The target is a Knr4/Smi1-like domain-containing protein from Desulfatibacillum.

Target sequence: MTLKSRRVQTVEKELGIELHPQYVKYLDQYGYYCSGYVEVFGYTEKFIGIDGYPCIIFTTKRLKDTYHLGPNHLLIAHTEDSDYVAVLDNDTGEVFETDINGERTLVASSFDEWFAMVRKRGYI

Starting nanobody, numbered sequentially along the chain: QVQLVESGGGLVQAEGSLRLSCLVSGDTSTIFYKGWYRQAPGKQREFVARIYGSGIAFYADSVRGRFTISKDNSKKTLYLQMGSLQPEDTAVYYCRLSGPITYWGQGTQVTVSS

The predicted pose of the binder on its target:
Amino acid sequence: MTLKSRRVQTVEKELGIELHPQYVKYLDQYGYYCSGYVEVFGYTEKFIGIDGYPCIIFTTKRLKDTYHLGPNHLLIAHTEDSDYVAVLDNDTGEVFETDINGERTLVASSFDEWFAMVRKRGYI
Amino acid sequence: QVQLVESGGGLVQAEGSLRLSCLVSGDTSTIFYKGWYRQAPGKQREFVARIYGSGIAFYADSVRGRFTISKDNSKKTLYLQMGSLQPEDTAVYYCRLSGPITYWGQGTQVTVSS
Repeated sequence: MTLKSRRVQTVEKELGIELHPQYVKYLDQYGYYCSGYVEVFGYTEKFIGIDGYPCIIFTTKRLKDTYHLGPNHLLIAHTEDSDYVAVLDNDTGEVFETDINGERTLVASSFDEWFAMVRKRGYI
Repeated sequence: QVQLVESGGGLVQAEGSLRLSCLVSGDTSTIFYKGWYRQAPGKQREFVARIYGSGIAFYADSVRGRFTISKDNSKKTLYLQMGSLQPEDTAVYYCRLSGPITYWGQGTQVTVSS
């Protein structure tokens, strides 16, 4: 718990933020996750030298202005067949959905709750 | 702006094959994934296949094992290889790019005769 992995260190350095503990756990355990319905952005050693999807550094930096993201927001996923993306607020741990108009809808009170819903839906 | 042009549709006998192409122009750097949808007469448009930026593909149950989605980034083209075609595959097929803005092609007709 006290020693940050190389994955976490790299993402925090590149984004200039401290990651929420639940997202840290996600990176350590999965690095990256894709169901049939959604691609959950992350970071693994396989992403080194690749500037693009599904890297969390790329999505969060590239699309920050497009989705009106705040300084502590992570763009963690697209949504199935919609124009919305899922965003983690690193300060609160909440997950909201937003589109290019910047209208936000809270969809989970925590990343762990959100990720559990994603994994459950992906088996359907 | 982004534009999508499908081609490769036509009339084919049951058990036959076709390859659909979708030529993409414009900046696609913000696109999360690409896919194919279809609409049969009198039905709603339905998902067929998608391919993520990672290269992972996902298919509707009705086409899994018979259809293959692929992309060639150098040619800016998305493909749908369709095999073992059946009359129920008859539809207009649309390519789609999904991102901050969703883009659709004009569609290409596939007709499978029995």

All structures and outcomes here are computed by a structural model, and although plausible, none has been checked by experiment.

## Mutant 1: T30N

T30N, in CDR1, makes the starting design a poorer predicted binder. Thr30 rests against target Leu63 while its backbone hydrogen-bonds to target Tyr53. The model cannot place the mutant reliably, but more polar asparagine may suit the leucine less well than threonine's methyl group does.

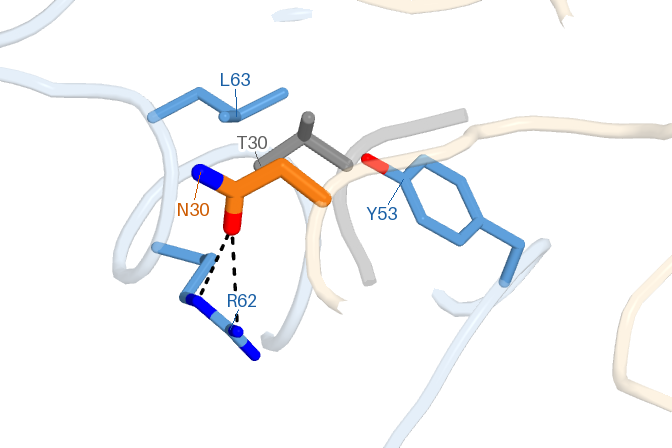
T30N near target Tyr53, Arg62 and Leu63, with the old side chain in gray, the new one in orange and target residues in blue. These views use one predicted model apiece and draw its polar contacts as dashes; the text counts only contacts that most of the models share.

## Mutant 2: G53Y

The CDR2 edit G53Y is predicted to impair binding. The binder's Gly53 only grazes target Glu39 and Tyr53, and the mutant has no dependable docked structure. A large ring may not fit here, or the loop may need glycine's flexibility.

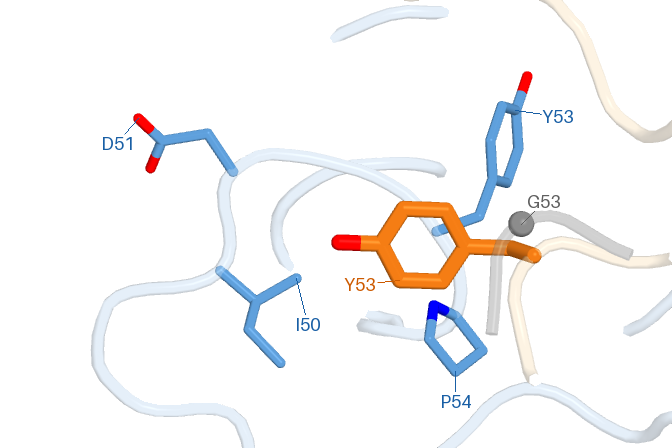
G53Y with target Ile50, Asp51, Tyr53 and Pro54.

## Mutant 3: Y33R and F58H

With Y33R in CDR1 and F58H in CDR2, predicted binding is reduced. Tyr33 lies against target His78 and hydrogen-bonds to the Asp81 backbone, whereas Arg33 reaches the backbone of target Thr79 and Glu80. His58 keeps phenylalanine's contacts with target Gly36 and Tyr37 and adds a hydrogen bond.

Elsewhere, binder Phe32 loses touch with target Leu63 and Val85, and the binder's framework Tyr37 loses its hydrogen bond to target Asp81. These losses may outweigh the new bonds, though neither edit can be singled out.

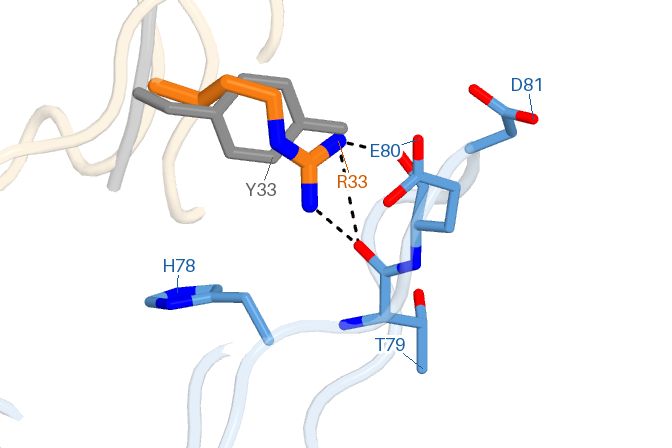
Y33R with target His78, Thr79, Glu80 and Asp81.

## Mutant 4: P100N

P100N, in CDR3, leaves the nanobody far less likely to bind, by the model. Pro100 sits against target Thr66 and Tyr67, and the mutant's position is uncertain. Asparagine probably sacrifices both a nonpolar surface suited to the tyrosine ring and proline's stiffening of the loop.

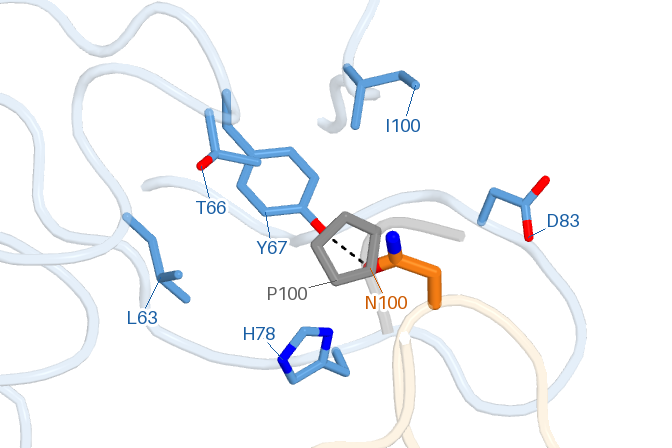
P100N with target Leu63, Thr66 and Tyr67.

## Mutant 5: T30N and F58R

Combining T30N with F58R gives a much poorer predicted binder. Thr30 normally meets target Tyr53 and Leu63, and binder Phe58 covers target Gly36 and Tyr37, but the mutant yields no trustworthy complex. The drop exceeds that for T30N alone, suggesting that flexible, charged arginine replaces the flat ring poorly.

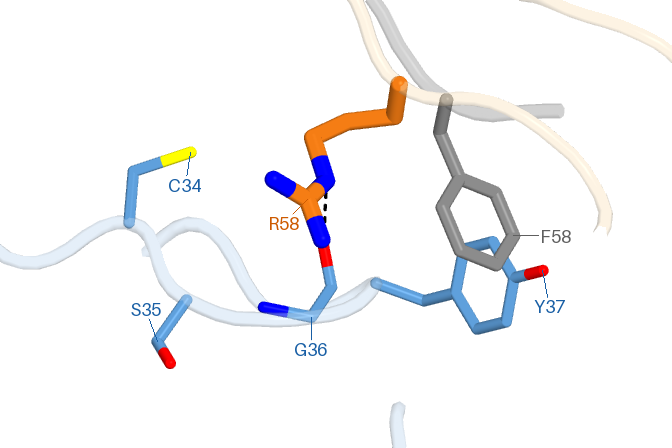
F58R with target Cys34, Ser35, Gly36 and Tyr37.

## Mutant 6: R96K and S98A

The CDR3 pair R96K and S98A is predicted to improve binding. Arg96 forms a salt bridge with target Asp81, which Lys96 only brushes in this structure, and neither serine nor alanine at 98 makes lasting contact. Binder Tyr33 moves its hydrogen bond from the backbone of target Asp81 to that of Glu80.

These contacts do not explain the gain, and the edits' contributions cannot be separated. Both are carried forward in the best design so far.

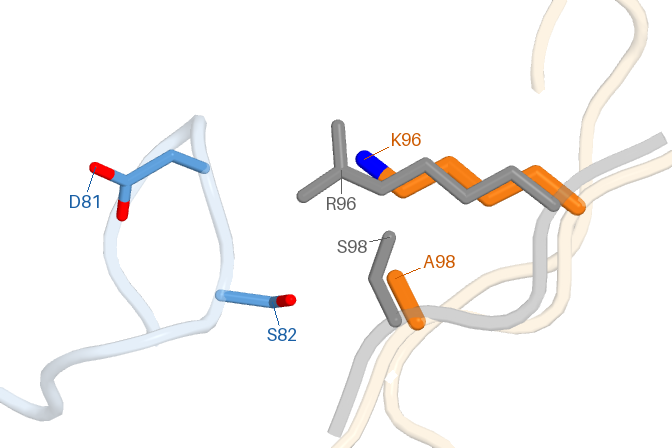
R96K and S98A with target Asp81 and Ser82.

## Mutant 7: Y52K and G99F

With Y52K in CDR2 and G99F in CDR3, the nanobody is predicted to bind far more weakly than the best design so far. Tyr52 contacts target Cys34, Gly36, Glu39 and His78 and hydrogen-bonds to the backbone of target Gly36 and Tyr37, while Gly99 skims target Tyr67. No reliable arrangement emerges for the mutant. Losing the ring at 52, crowding position 99, or both could be responsible.

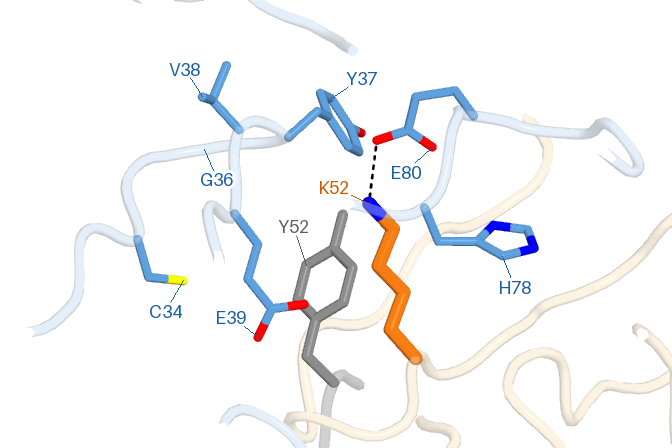
Y52K with target Cys34, Gly36, Tyr37, Glu39 and His78.

## Mutant 8: F32L

Predicted binding falls sharply with F32L in CDR1. Binder Phe32 nestles among target Phe41, Tyr53, Leu63, Tyr67, His78 and Val85, a largely aromatic and hydrophobic pocket. The leucine mutant cannot be docked with confidence. Hydrophobicity alone thus seems insufficient, and the pocket probably needs the size and flat face of a ring.

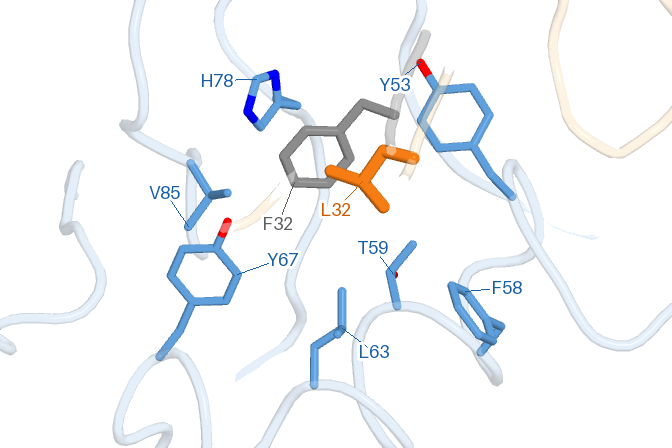
F32L with target Tyr53, Leu63, Tyr67, His78 and Val85.

## Mutant 9: I31L and F58S

I31L in CDR1 together with F58S makes binding much less likely, by the model. Either side chain at 31 hardly meets target Tyr53. Ser58 gives up phenylalanine's packing against target Gly36 and Tyr37, while binder Arg50 loses its hydrogen bond to Gly36 and binder Tyr52 leaves target His78. The contacts point toward the missing ring, although I31L may contribute.

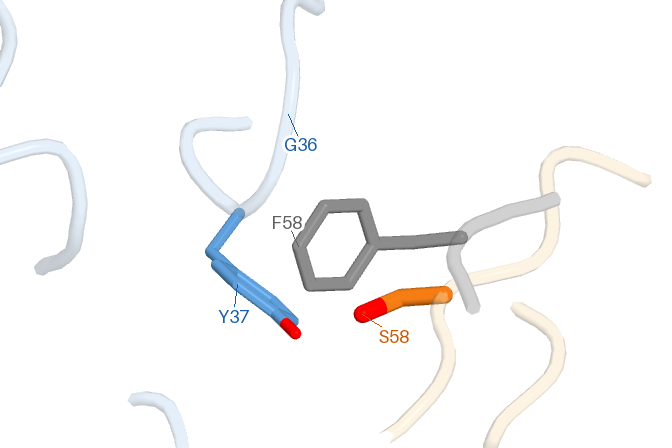
F58S with target Gly36 and Tyr37.

## Mutant 10: Y33S

Y33S produces a better predicted binder. Tyr33 leans on target His78 and bonds to the Glu80 backbone, whereas Ser33 drops the histidine contact and hydrogen-bonds to Glu80 itself. Binder Arg50 now also lies against Glu80, and binder Tyr52 shifts its hydrogen bonds from the backbone of target Gly36 and Tyr37 to that of Ser35 and Val38.

The small hydroxyl side chain plausibly lets its neighbours settle around the glutamate. Ser33 joins Lys96 and Ala98 in the best design so far.

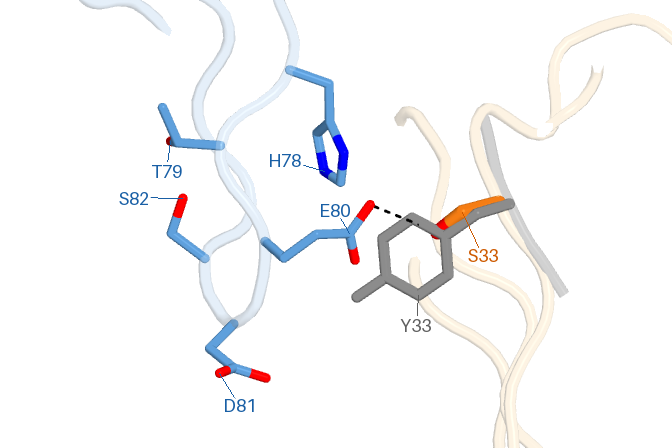
Y33S with target His78, Glu80 and Asp81.

## Mutant 11: R50N

The CDR2 edit R50N is predicted to impair binding severely. Arg50 forms salt bridges with target Glu80 and Asp81 and hydrogen-bonds to the backbone of target Gly36. Short, neutral Asn50 makes only glancing contact with target Glu39. The nanobody shifts, and its Tyr37 and Tyr52 also lose hydrogen bonds, suggesting that arginine's reach and charge anchor this region.

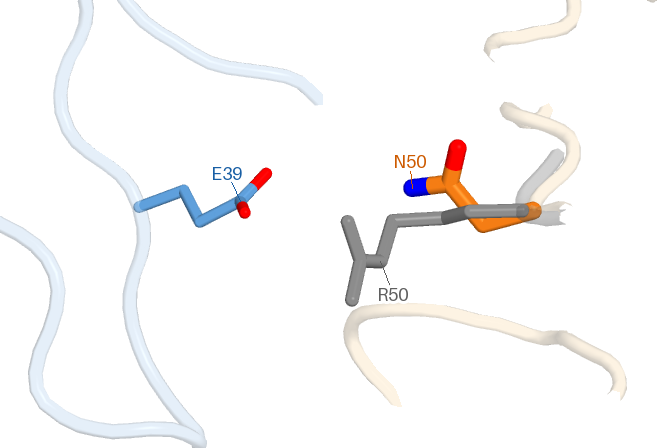
R50N near target Glu39, with the old binder laid onto the new pose.

## Mutant 12: Y52H

With Y52H, predicted binding is greatly reduced. Tyr52 now rests against target Cys34, Glu39 and Glu80 and hydrogen-bonds to the backbone of target Ser35 and Val38. His52 retains only the Glu39 contact. Although aromatic, histidine is probably too short to reach the backbone as tyrosine does.

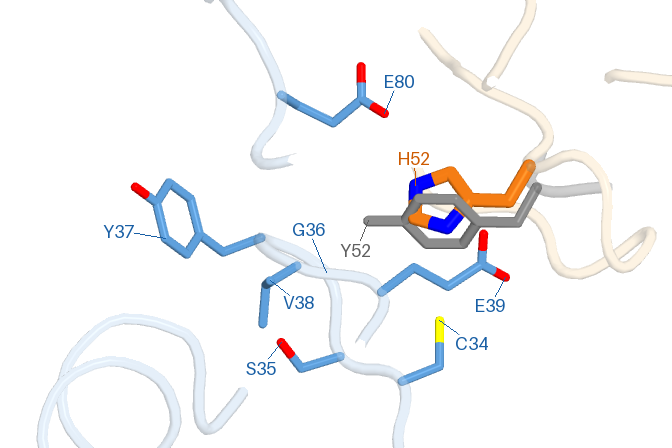
Y52H with target Cys34, Ser35, Val38, Glu39 and Glu80.

## Mutant 13: S33Q

The S33Q mutant is a far poorer predicted binder. Gln33 lies against target His78 and loses serine's hydrogen bond to target Glu80, while binder Tyr52 parts from target Ser35 and Glu80. Like tyrosine at this position, the longer side chain seems to support the surrounding contacts less well than serine.

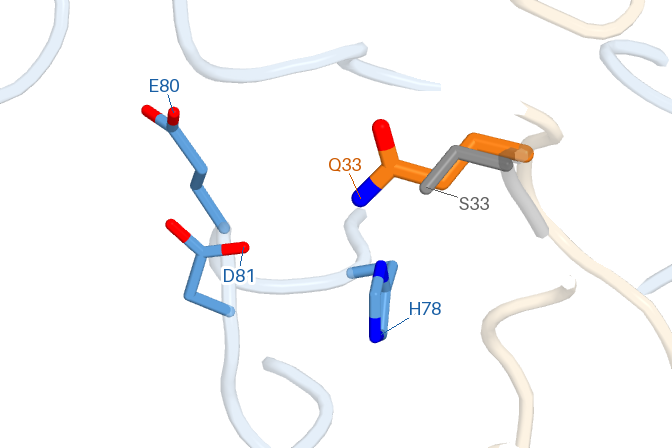
S33Q with target His78, Glu80 and Asp81.

## Mutant 14: K96D

K96D is predicted to weaken binding greatly. In the best design so far, Lys96 does form a salt bridge with target Asp81. The model finds no convincing placement for the mutant, probably because aspartate removes that attraction and brings a negative charge toward the target's acidic loop.

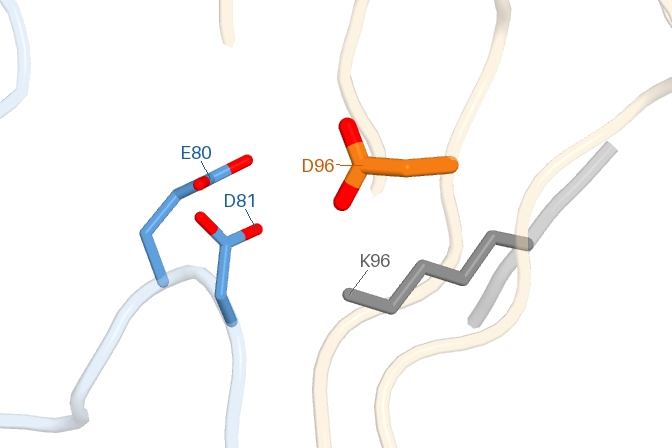
K96D with target Glu80 and Asp81.

## Mutant 15: S54Y

S54Y, in CDR2, leaves predicted binding essentially unchanged. Ser54 hydrogen-bonds to target Tyr32 and Glu39 and touches target Pro54. Tyr54 keeps the proline contact and trades the bonds for packing against target Phe47 and Ile50, while binder Tyr52 loses its bond to target Val38. Nonpolar gains appear to balance polar losses, and serine is retained.

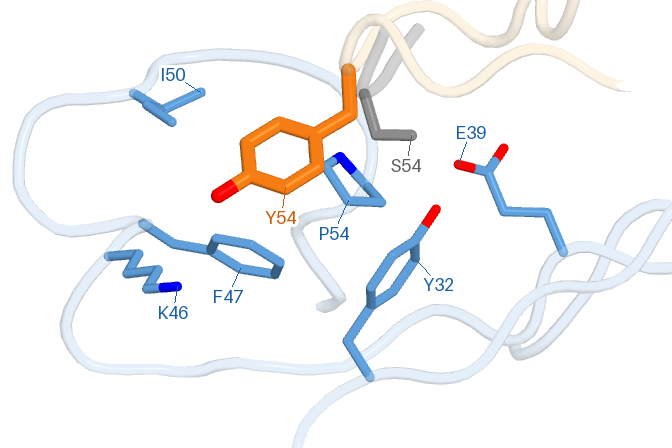
S54Y with target Tyr32, Glu39, Phe47, Ile50 and Pro54.

## Mutant 16: F58D

F58D makes the nanobody less likely to bind, by the model. Binder Phe58 now spans target Cys34, Ser35 and Gly36, but Asp58 meets only Gly36, and binder Tyr52 switches a backbone hydrogen bond from Ser35 to Gly36. A small, charged group probably covers this stretch less well than a broad ring.

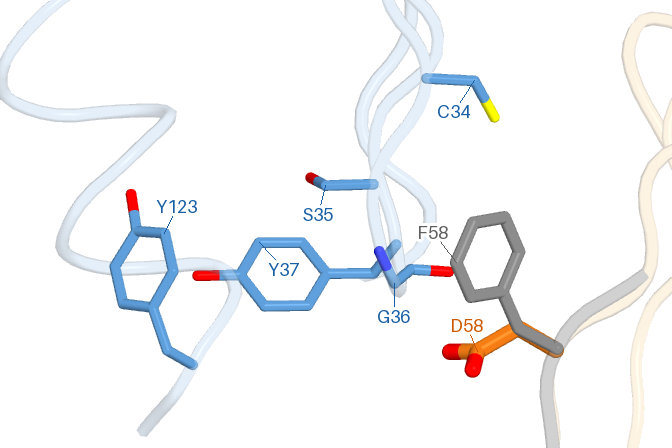
F58D with target Cys34, Ser35 and Gly36.

## Mutant 17: S29D and Y52G

With S29D in CDR1 and Y52G, the nanobody is predicted to bind more weakly. Asp29 turns serine's hydrogen bond with target Arg62 into a salt bridge. Gly52 loses tyrosine's packing and backbone bonds, leaving a faint contact with target Glu39. That loss probably dominates, and the value of Asp29 alone remains unknown.

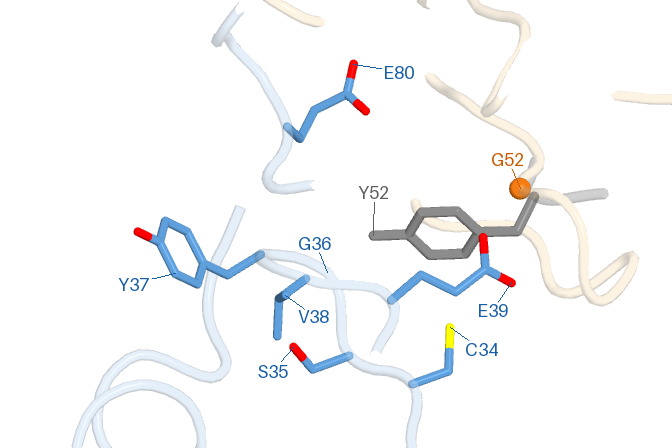
Y52G with target Cys34, Ser35, Val38, Glu39 and Glu80.

## What the predictions favor

The best design overall is mutant 10, carrying Y33S, R96K and S98A. It is a much better predicted binder than the starting design, although its modelled interface is only moderately certain.

Final sequence: QVQLVESGGGLVQAEGSLRLSCLVSGDTSTIFSKGWYRQAPGKQREFVARIYGSGIAFYADSVRGRFTISKDNSKKTLYLQMGSLQPEDTAVYYCKLAGPITYWGQGTQVTVSS

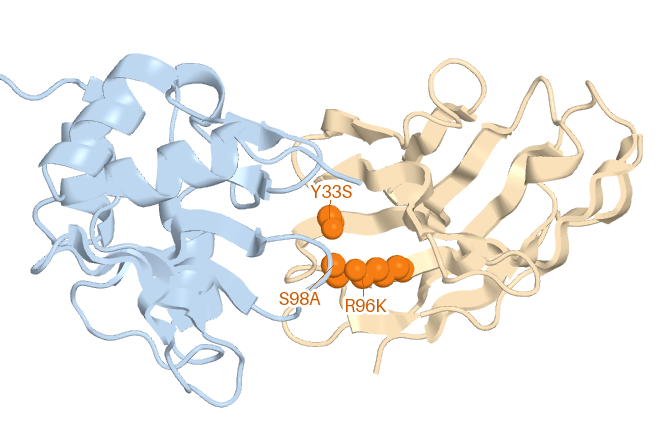
The final complex, with the target in pale blue, the binder in pale orange and side chains that differ from the start as orange spheres.

The predictions favor phenylalanine at binder position 32 to fill the target's hydrophobic pocket, with Thr30 and Pro100 against its rim. At the target's acidic Glu80 and Asp81, they favor positive charges from binder Arg50 and Lys96 and a small hydrogen-bonding serine at 33. Along the target's Cys34 to Glu39 stretch, they favor tyrosine at binder position 52, to pack and reach the backbone, and phenylalanine at 58. Binder position 54 accepts serine or tyrosine.

The predictions argue against shrinking the binder's rings at 32, 52 or 58, removing the positive charge at 50 or reversing it at 96. They also disfavor asparagine at 30 or 100, a long side chain at 33, and tyrosine in place of the binder's Gly53.